Edits to a minibinder against a leucine-rich repeat-containing protein

The target is a leucine-rich repeat-containing protein from Pseudomonadota, possibly one domain of it.

Target sequence: MTELEQQYRQLSFDQRMEMALAADLEPCWRPFLVRDQHAQVKAYFSRRLDLQPDEVALLLADPNQTVRLNCAKRPDLTPEQVAACVNDRDPNLRYFVARNPLLSEDQREQLMDDEDELVRIAVRKGPKQRGTRARPGQAEMIR

Starting binder sequence: RFSREAKNLLTFLFNLAEDGDIDEEVYEVFRERLKRRLSKGEISSKEFRFIMKILEEFYKELKRR

Predicted structure:
Amino acid sequence: MTELEQQYRQLSFDQRMEMALAADLEPCWRPFLVRDQHAQVKAYFSRRLDLQPDEVALLLADPNQTVRLNCAKRPDLTPEQVAACVNDRDPNLRYFVARNPLLSEDQREQLMDDEDELVRIAVRKGPKQRGTRARPGQAEMIR
Amino acid sequence: RFSREAKNLLTFLFNLAEDGDIDEEVYEVFRERLKRRLSKGEISSKEFRFIMKILEEFYKELKRR
């Protein structure tokens, strides 16, 4: 067990939540935050604008739906990550990737015939534009 | 003390609301999803009422805009 791991384990839940959102996050903590055992810490971390590609990949595979859904909305997914969301067994994940501007035309056509009615609605709504806010306080990826 | 299915429905509902997606069409289809989950015993009556209350609040809020 490393010294950093020992230090991390001593942090309270509240301290880890604050760390996940910190603008000045020290990079040495990122491997612990992305793998935190508490889903809420990972959900907060998943909202960061500065996530690395390998961190996004881990969060997209997370067992917690909130963590995965936060990532499906991201504007910086790789084509492979978009494809994984399009083919995910969870229709809720498919809903949000259907609203993602990164969705290809072929993927859009695939989801137009999706088994889930809400996914089909999401395709008809079209991509959510990055600069468009639907409600006051809708989160940017940091807080 | 909510079931896994109820937690998944709530998580999805909150994400729909955050994106401003709860228009009349989404509201109706989500409401029908809740009814089906209740009739199949996948969520309880208590869970159904709680989630419906939140859905109604979000839908009313979006309509004001």
């Amino acid at each position: 067990m490393t010294e950093l791991e020992q230090q991390y384990r001593q942090l309270s839940f509240d301290q880890r939540m604050e760390m996940a959102l910190a603008a000045d996050l020290e990079p040495c903590w990122r491997p612990f935050l992305v793998r935190d055992q508490h889903a809420q810490v990972k959900a907060y971390f998943s909202r960061r604008l500065d996530l690395q590609p390998d961190e996004v990949a881990l969060l997209l595979a997370d067992p917690n739906q909130t963590v995965r859904l936060n990532c499906a909305k991201r504007p910086d997914l790789t084509p492979e990550q978009v494809a994984a969301c399009v083919n995910d067994r969870d229709p809720n994940l498919r809903y949000f990737v259907a609203r993602n501007p990164l969705l290809s035309e072929d993927q859009r056509e695939q989801l137009m015939d999706d088994e889930d009615e809400l996914v089909r609605i999401a395709v008809r709504k079209g991509p959510k534009q990055r600069g468009t806010r639907a409600r006051p306080g809708q989160a940017e990826m940091i807080r | 003390r909510f079931s896994r299915e109820a937690k998944n429905l709530l998580t999805f509902l909150f994400n729909l609301a955050e994106d401003g997606d709860i228009d009349e069409e989404v509201y109706e289809v989500f409401r029908e999803r809740l009814k089906r989950r209740l009739s199949k015993g996948e969520i309880s009556s208590k869970e159904f009422r709680f989630i419906m209350k939140i859905l109604e609040e979000f839908y009313k809020e979006l309509k004001r805009r």

All structures and outcomes here are computational predictions, not experimental measurements.

Trial 1 makes the binder edits L16->F and D21->W. L16 rests against target Y95 and F96, while D21 hydrogen-bonds to Y95 and forms a salt bridge with R99. Predicted affinity decreases sharply. The binder shifts, F16 trades F96 for target L118, and W21 lies against Y95, R99, A122 and K125 without the polar bonds. Added bulk and lost charge may both contribute.

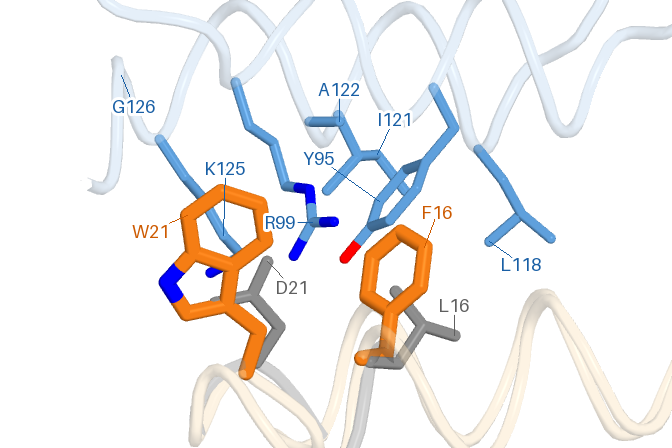
L16->F and D21->W near target Y95, R99 and L118, with the old binder overlaid on the new pose, old side chains gray, new ones orange and target residues blue. Each close-up shows one of several predicted models, with close polar atoms joined by dashes; some don't hold up in repeat predictions, and the text doesn't count them.

Trial 2 returns to the start with L16->R, at the Y95 and F96 contact, and R65->D, which has no steady partner. The predicted loss is large. R16 keeps only Y95, and binder F12 loses target F96. A positive charge probably suits this aromatic patch poorly.

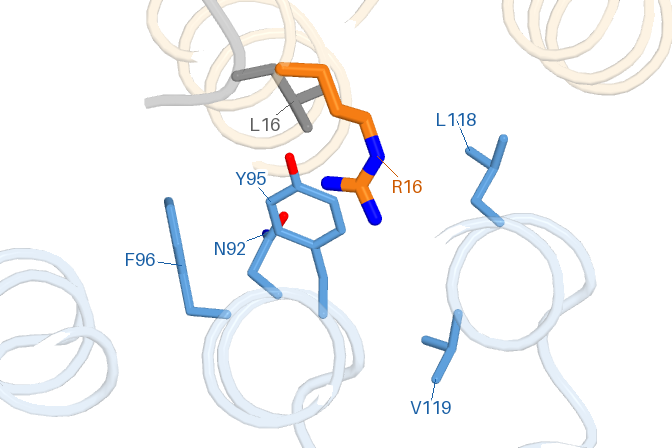
L16->R near target Y95 and F96.

Trial 3 combines N15->Q with L16->N. N15 touches target L69 and F96 and hydrogen-bonds to K73, next to L16 on the aromatic patch. The variant is inferior by the score. Both keep their partners and add hydrogen bonds, Q15 to N70 and N16 to Y95, but binder D21 loses its own hydrogen bond to Y95. The new bonds may not repay the loss of a hydrophobic leucine.

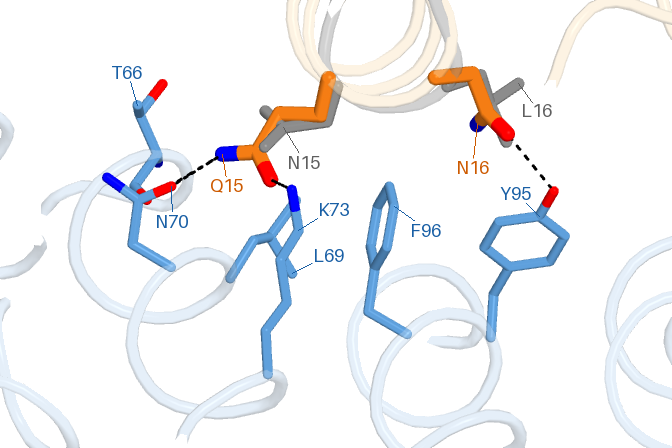
N15->Q and L16->N near target N70, K73, Y95 and F96.

Trial 4 tests G20->F in a loop and E61->Q in helix 3, neither in steady contact with the target. Predicted affinity is essentially unchanged. The new residues also stay clear of it, which likely explains the tolerance.

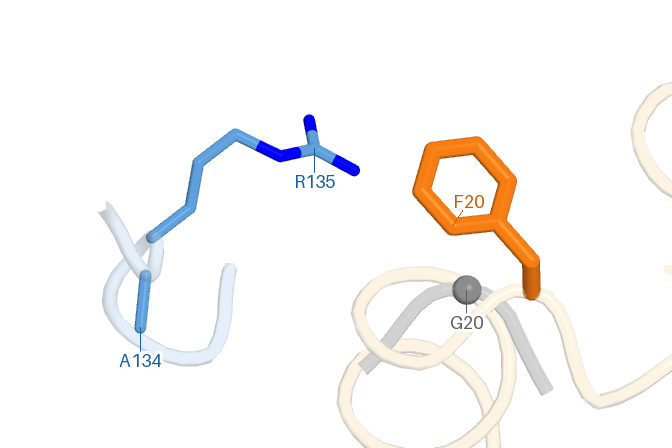
G20->F near target A134 and R135.

Trial 5 pairs A17->D, at a position with no steady partner, with E25->Y. E25 lies against target I121 and forms a salt bridge with R124. The score is about the same. D17 gains a salt bridge with target R133, while Y25 loses R124 and only grazes I121. The changes may offset each other, or both may matter little.

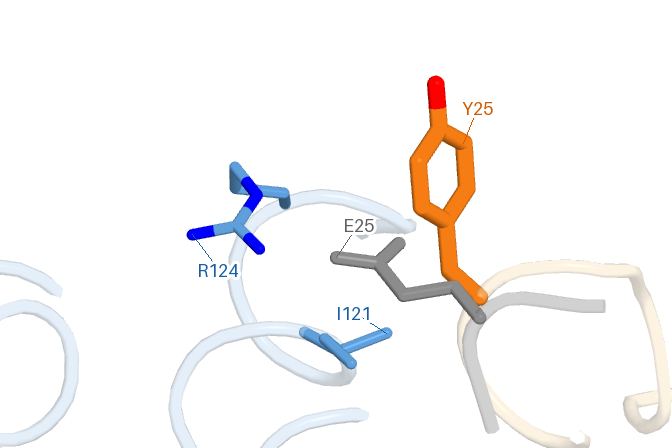
E25->Y near target I121 and R124.

Trial 6 makes A17->S and F58->Y, both at positions without a lasting target contact. There is no clear predicted change. Neither added hydroxyl finds a target partner, and the start remains the best design so far.

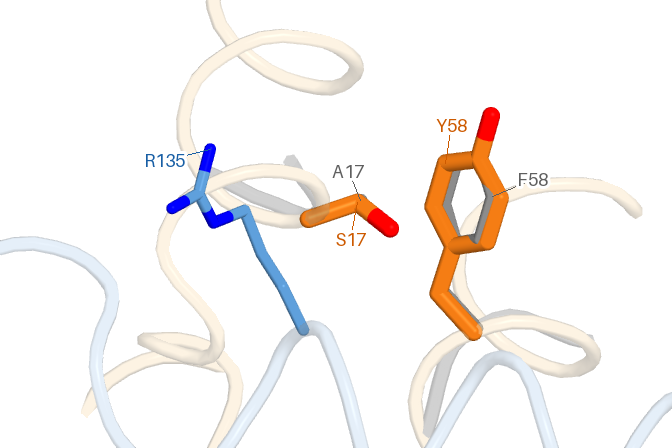
The A17->S and F58->Y variant near target R135.

Trial 7 introduces D19->E and V26->A. D19 forms salt bridges with target K73 and K128, and V26 sits against L118. The variant is expected to be a weaker binder. E19 keeps both bridges and also reaches R130 and F96, but A26 only brushes L118 and I121, and binder E18 loses K73. Thinner hydrophobic packing may outweigh the extra charge pairing.

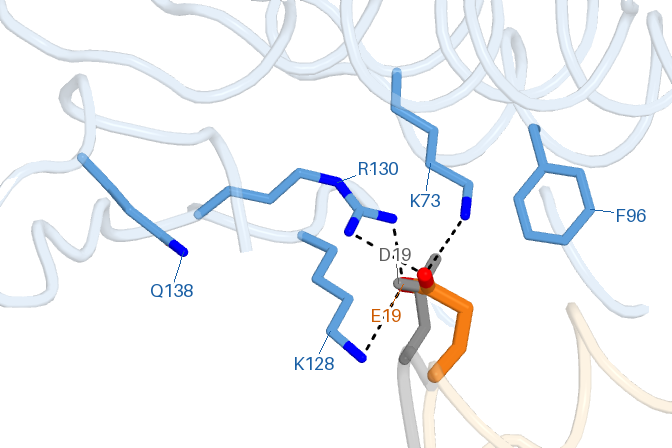
D19->E near target K73, F96, K128 and R130.

Trial 8 makes N8->A and E25->P, where N8 touches target Q65 and E25 engages I121 and R124. Predicted affinity holds level. A8 makes only glancing contact, and P25 keeps I121 alone. As in trial 5, the R124 salt bridge appears dispensable.

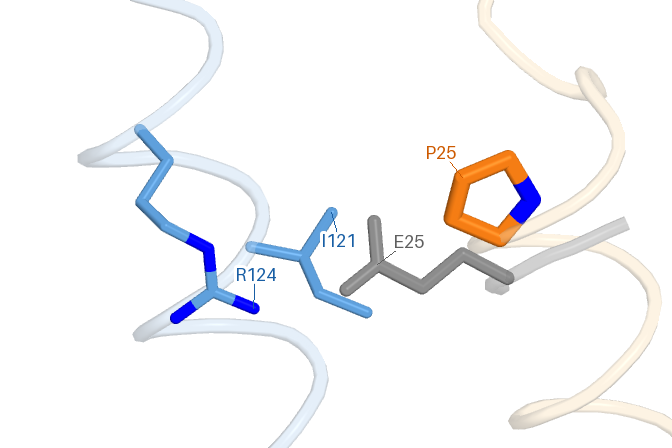
E25->P near target I121 and R124.

Trial 9 tests F12->S and D23->R. F12 nestles among target N92, Y95, F96 and L118, and D23 pairs with K125. A large predicted loss follows. S12 offers only a hydrogen bond to N92, and R23 has no steady partner. Removing the central ring is a plausible cause, but so is placing a positive charge near a target lysine.

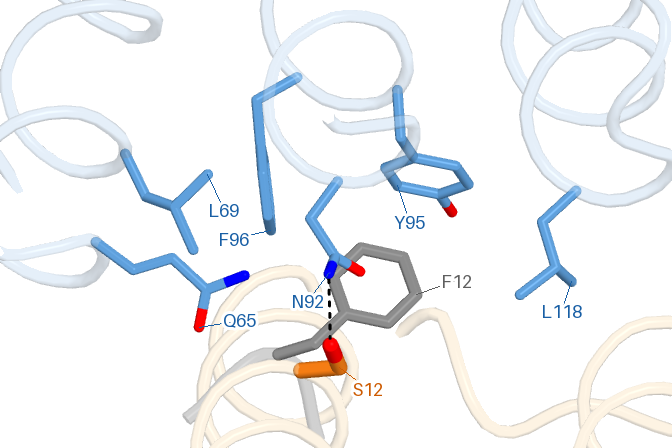
F12->S near target N92, Y95, F96 and L118.

Trial 10 combines D21->E, at the loop position bonded to target Y95 and R99, with F50->Y, away from the interface in helix 3. Predicted affinity increases. E21 keeps the hydrogen bond and salt bridge and also packs against R99, while Y50 remains out of contact. The longer acid may fit better, though its effect is not isolated. Both edits carry forward into the best design so far.

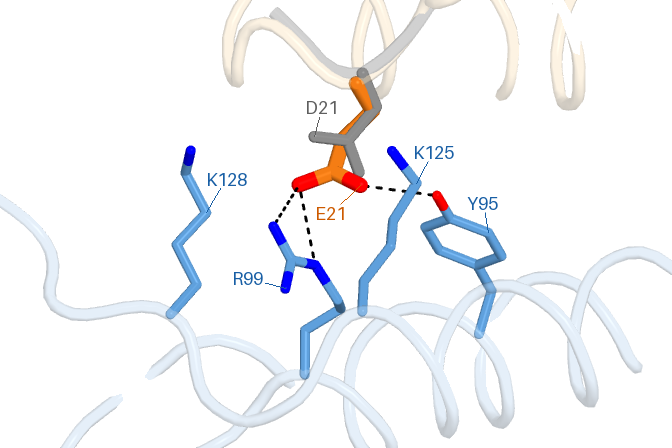
D21->E near target Y95, R99, K125 and K128.

Trial 11 applies L16->F and R33->Y to that design. L16 contacts target Y95 and F96, and R33, in helix 2, hydrogen-bonds to N92 and forms a salt bridge with D116. The result is inferior by the score. F16 adds L118, but binder F12 loses Y95 and F96, suggesting that the rings compete for space. Y33 hydrogen-bonds to D116 and the E117 backbone but cannot supply a salt bridge.

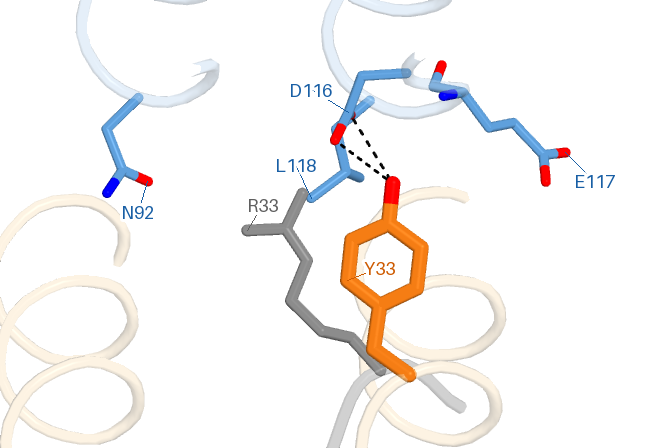
R33->Y near target N92, D116, E117 and L118.

Trial 12 makes R33->W, at the N92 and D116 contact, and F58->W, where the phenylalanine grazes target Q138. Predicted affinity decreases. W33 lies against D116 and L118 without polar bonds, and W58 has no steady contact. Packing seems a poor substitute for charge pairing at D116.

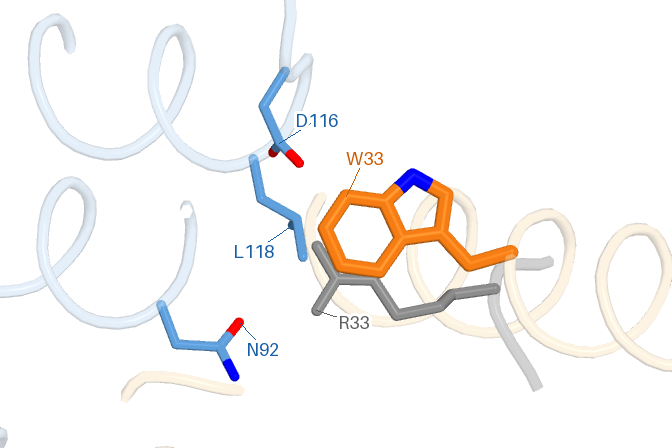
R33->W near target N92, D116 and L118.

Trial 13 pairs L16->F with R33->Q, again changing the partners of target Y95 and F96 and of N92 and D116. This is expected to be a much weaker binder. F16 touches both aromatics while binder F12 again loses them, and Q33 hardly reaches D116 or L118. The deeper loss than in trial 11 suggests that glutamine compensates for arginine less well than tyrosine does.

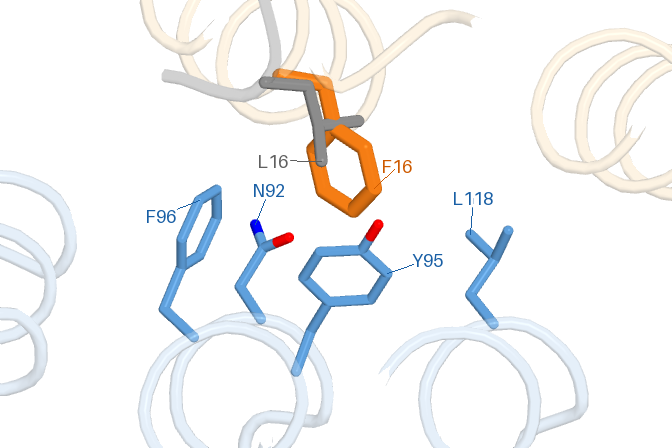
L16->F near target Y95, F96 and L118.

Trial 14 tests K7->E and E18->V. In the best design so far, K7 touches target I142 and hydrogen-bonds to the R143 backbone, and E18 pairs with R47. The score scarcely moves. Neither replacement holds a target contact, so these interactions probably contribute little.

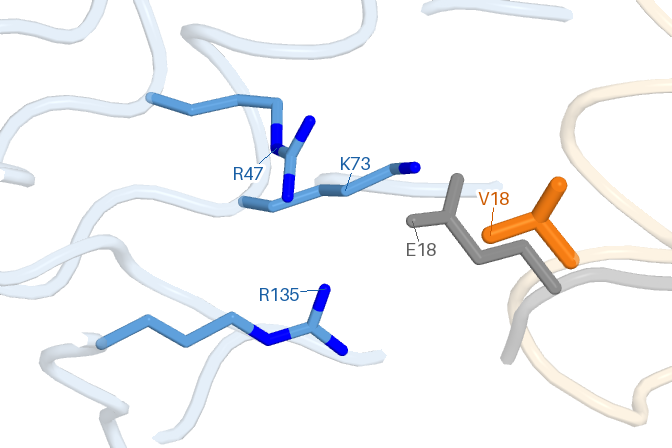
E18->V near target R47, K73 and R135.

Trial 15 makes K7->L, at the I142 and R143 contact, and V29->A, where valine rests on target E117, L118 and I121. The outcome is a predicted gain. L7 has no steady partner, and A29 keeps E117 and L118 but loses I121. The contacts do not explain the gain, although both new residues generally favor helices. Both edits join the best design so far.

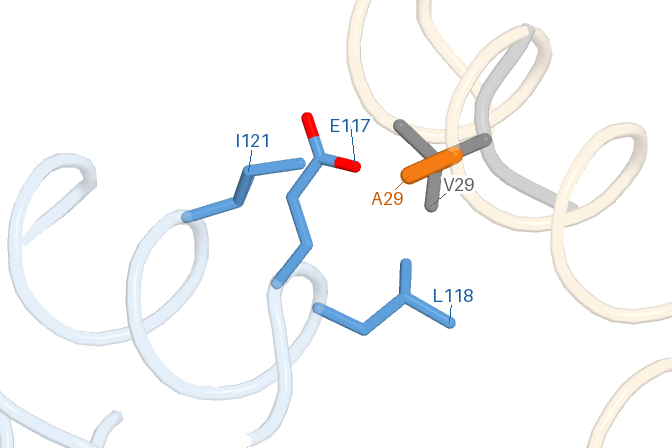
V29->A near target E117, L118 and I121.

Trial 16 introduces N8->R and F14->I. N8 now only skims target Q65 and N92, and F14 has no steady contact. Predicted affinity stays about level. R8 makes a backbone hydrogen bond with Q65 and I14 remains unengaged, consistent with both positions being peripheral.

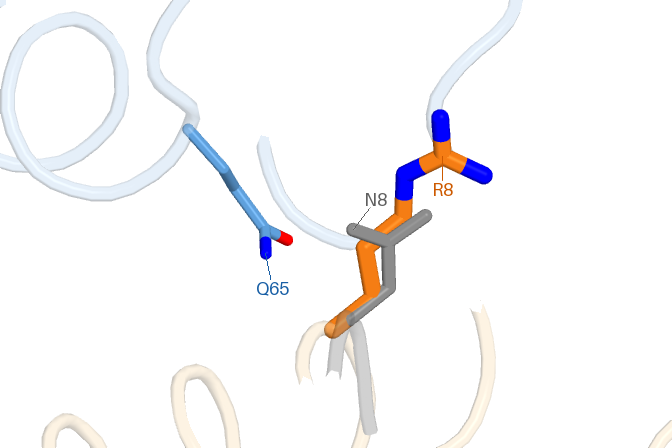
N8->R near target Q65.

Trial 17 combines E21->R with R33->K. E21 now bonds to target Y95, R99 and K128, and R33 to N92 and D116. Predicted affinity decreases steeply. K33 preserves the arginine's bonds, whereas R21 loses every steady contact. Repulsion from the basic R99 and K128 is the likelier cause, though the edits are not separated.

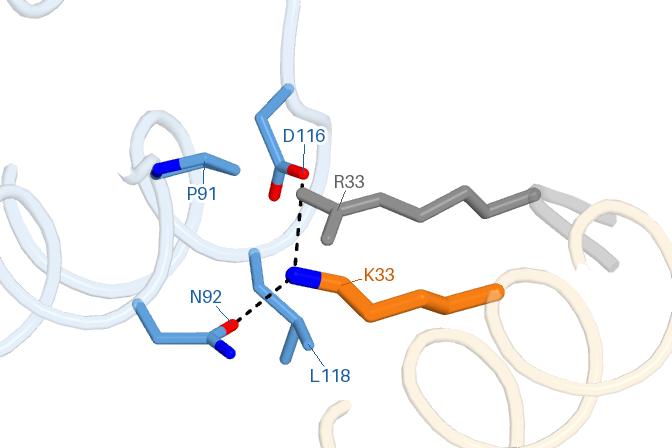
R33->K near target N92, D116 and L118.

Trial 18 makes F2->L, at a position with no steady partner, and N8->R, at the light contact with target Q65 and N92. The variant is equivalent by the score. L2 stays out of contact, while R8 bonds to Q65 and adds a salt bridge with D90. Exposure to water may make this peripheral bridge worth little.

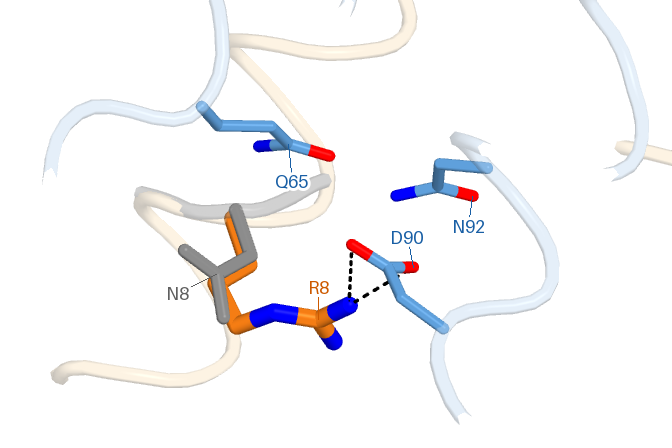
N8->R near target Q65, D90 and N92.

Trial 19 tests E18->T and E21->K, where E18 pairs with target R47 and E21 with Y95, R99 and K128. The result is a predicted loss. T18 only grazes K128, and K21 only grazes K125. Since the R47 bridge seemed expendable in trial 14, charge reversal at position 21 is the more probable reason.

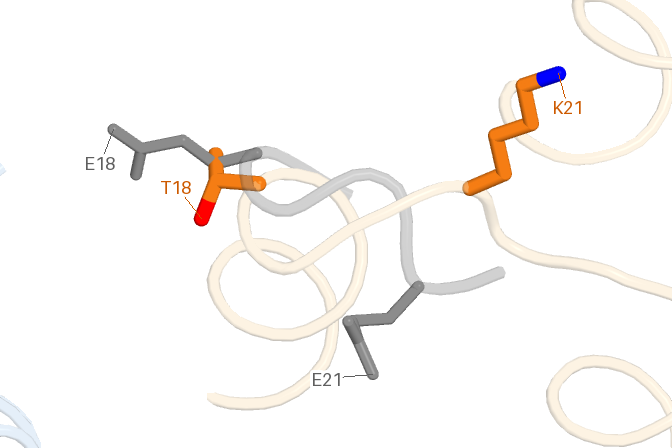
E18->T and E21->K, with the old binder overlaid on the new pose and no target residue near enough to be drawn.

The best design overall is that of trial 15, carrying K7->L, D21->E, V29->A and F50->Y. It has a confidently modelled interface and is expected to be a much stronger binder than the start.

Final binder sequence: RFSREALNLLTFLFNLAEDGEIDEEVYEAFRERLKRRLSKGEISSKEFRYIMKILEEFYKELKRR

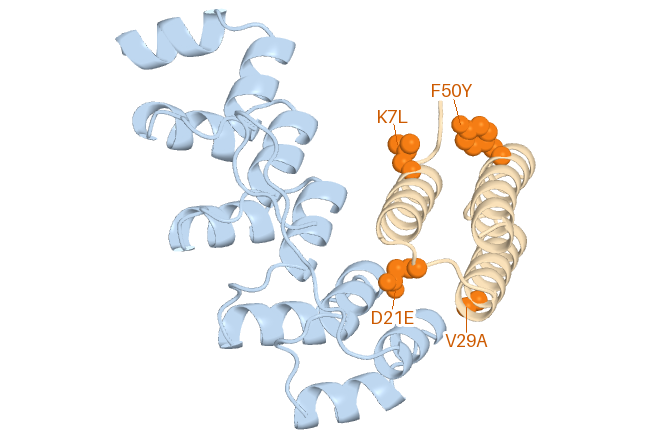
The final complex, with the target pale blue, the binder pale orange and side chains that differ from the start as orange spheres.

Because the edits come in pairs, the preferences at single positions are inferences. The predictions favor a hydrophobic center over target Y95 and F96, with phenylalanine at binder position 12 and leucine at 16, flanked by N15 bonding to target K73. Every variant with an aromatic, charged or polar replacement at 16 is a predicted loss. Against target L118, the favored design has valine at 26 and alanine at 29.

Around this center, the predictions favor complementary charges. Binder position 21 suits an acid, glutamate in the best design, facing target Y95, R99 and K128, while D19 and D23 meet neighboring basic residues. Position 33 suits arginine, reaching target N92 and D116. Positive or bulky residues at 21, neutral ones at 33 and loss of the ring at 12 are best avoided. Binder positions 8, 17, 18 and 25 tolerate change, and adding contacts at 8 or 17 brings no clear predicted gain.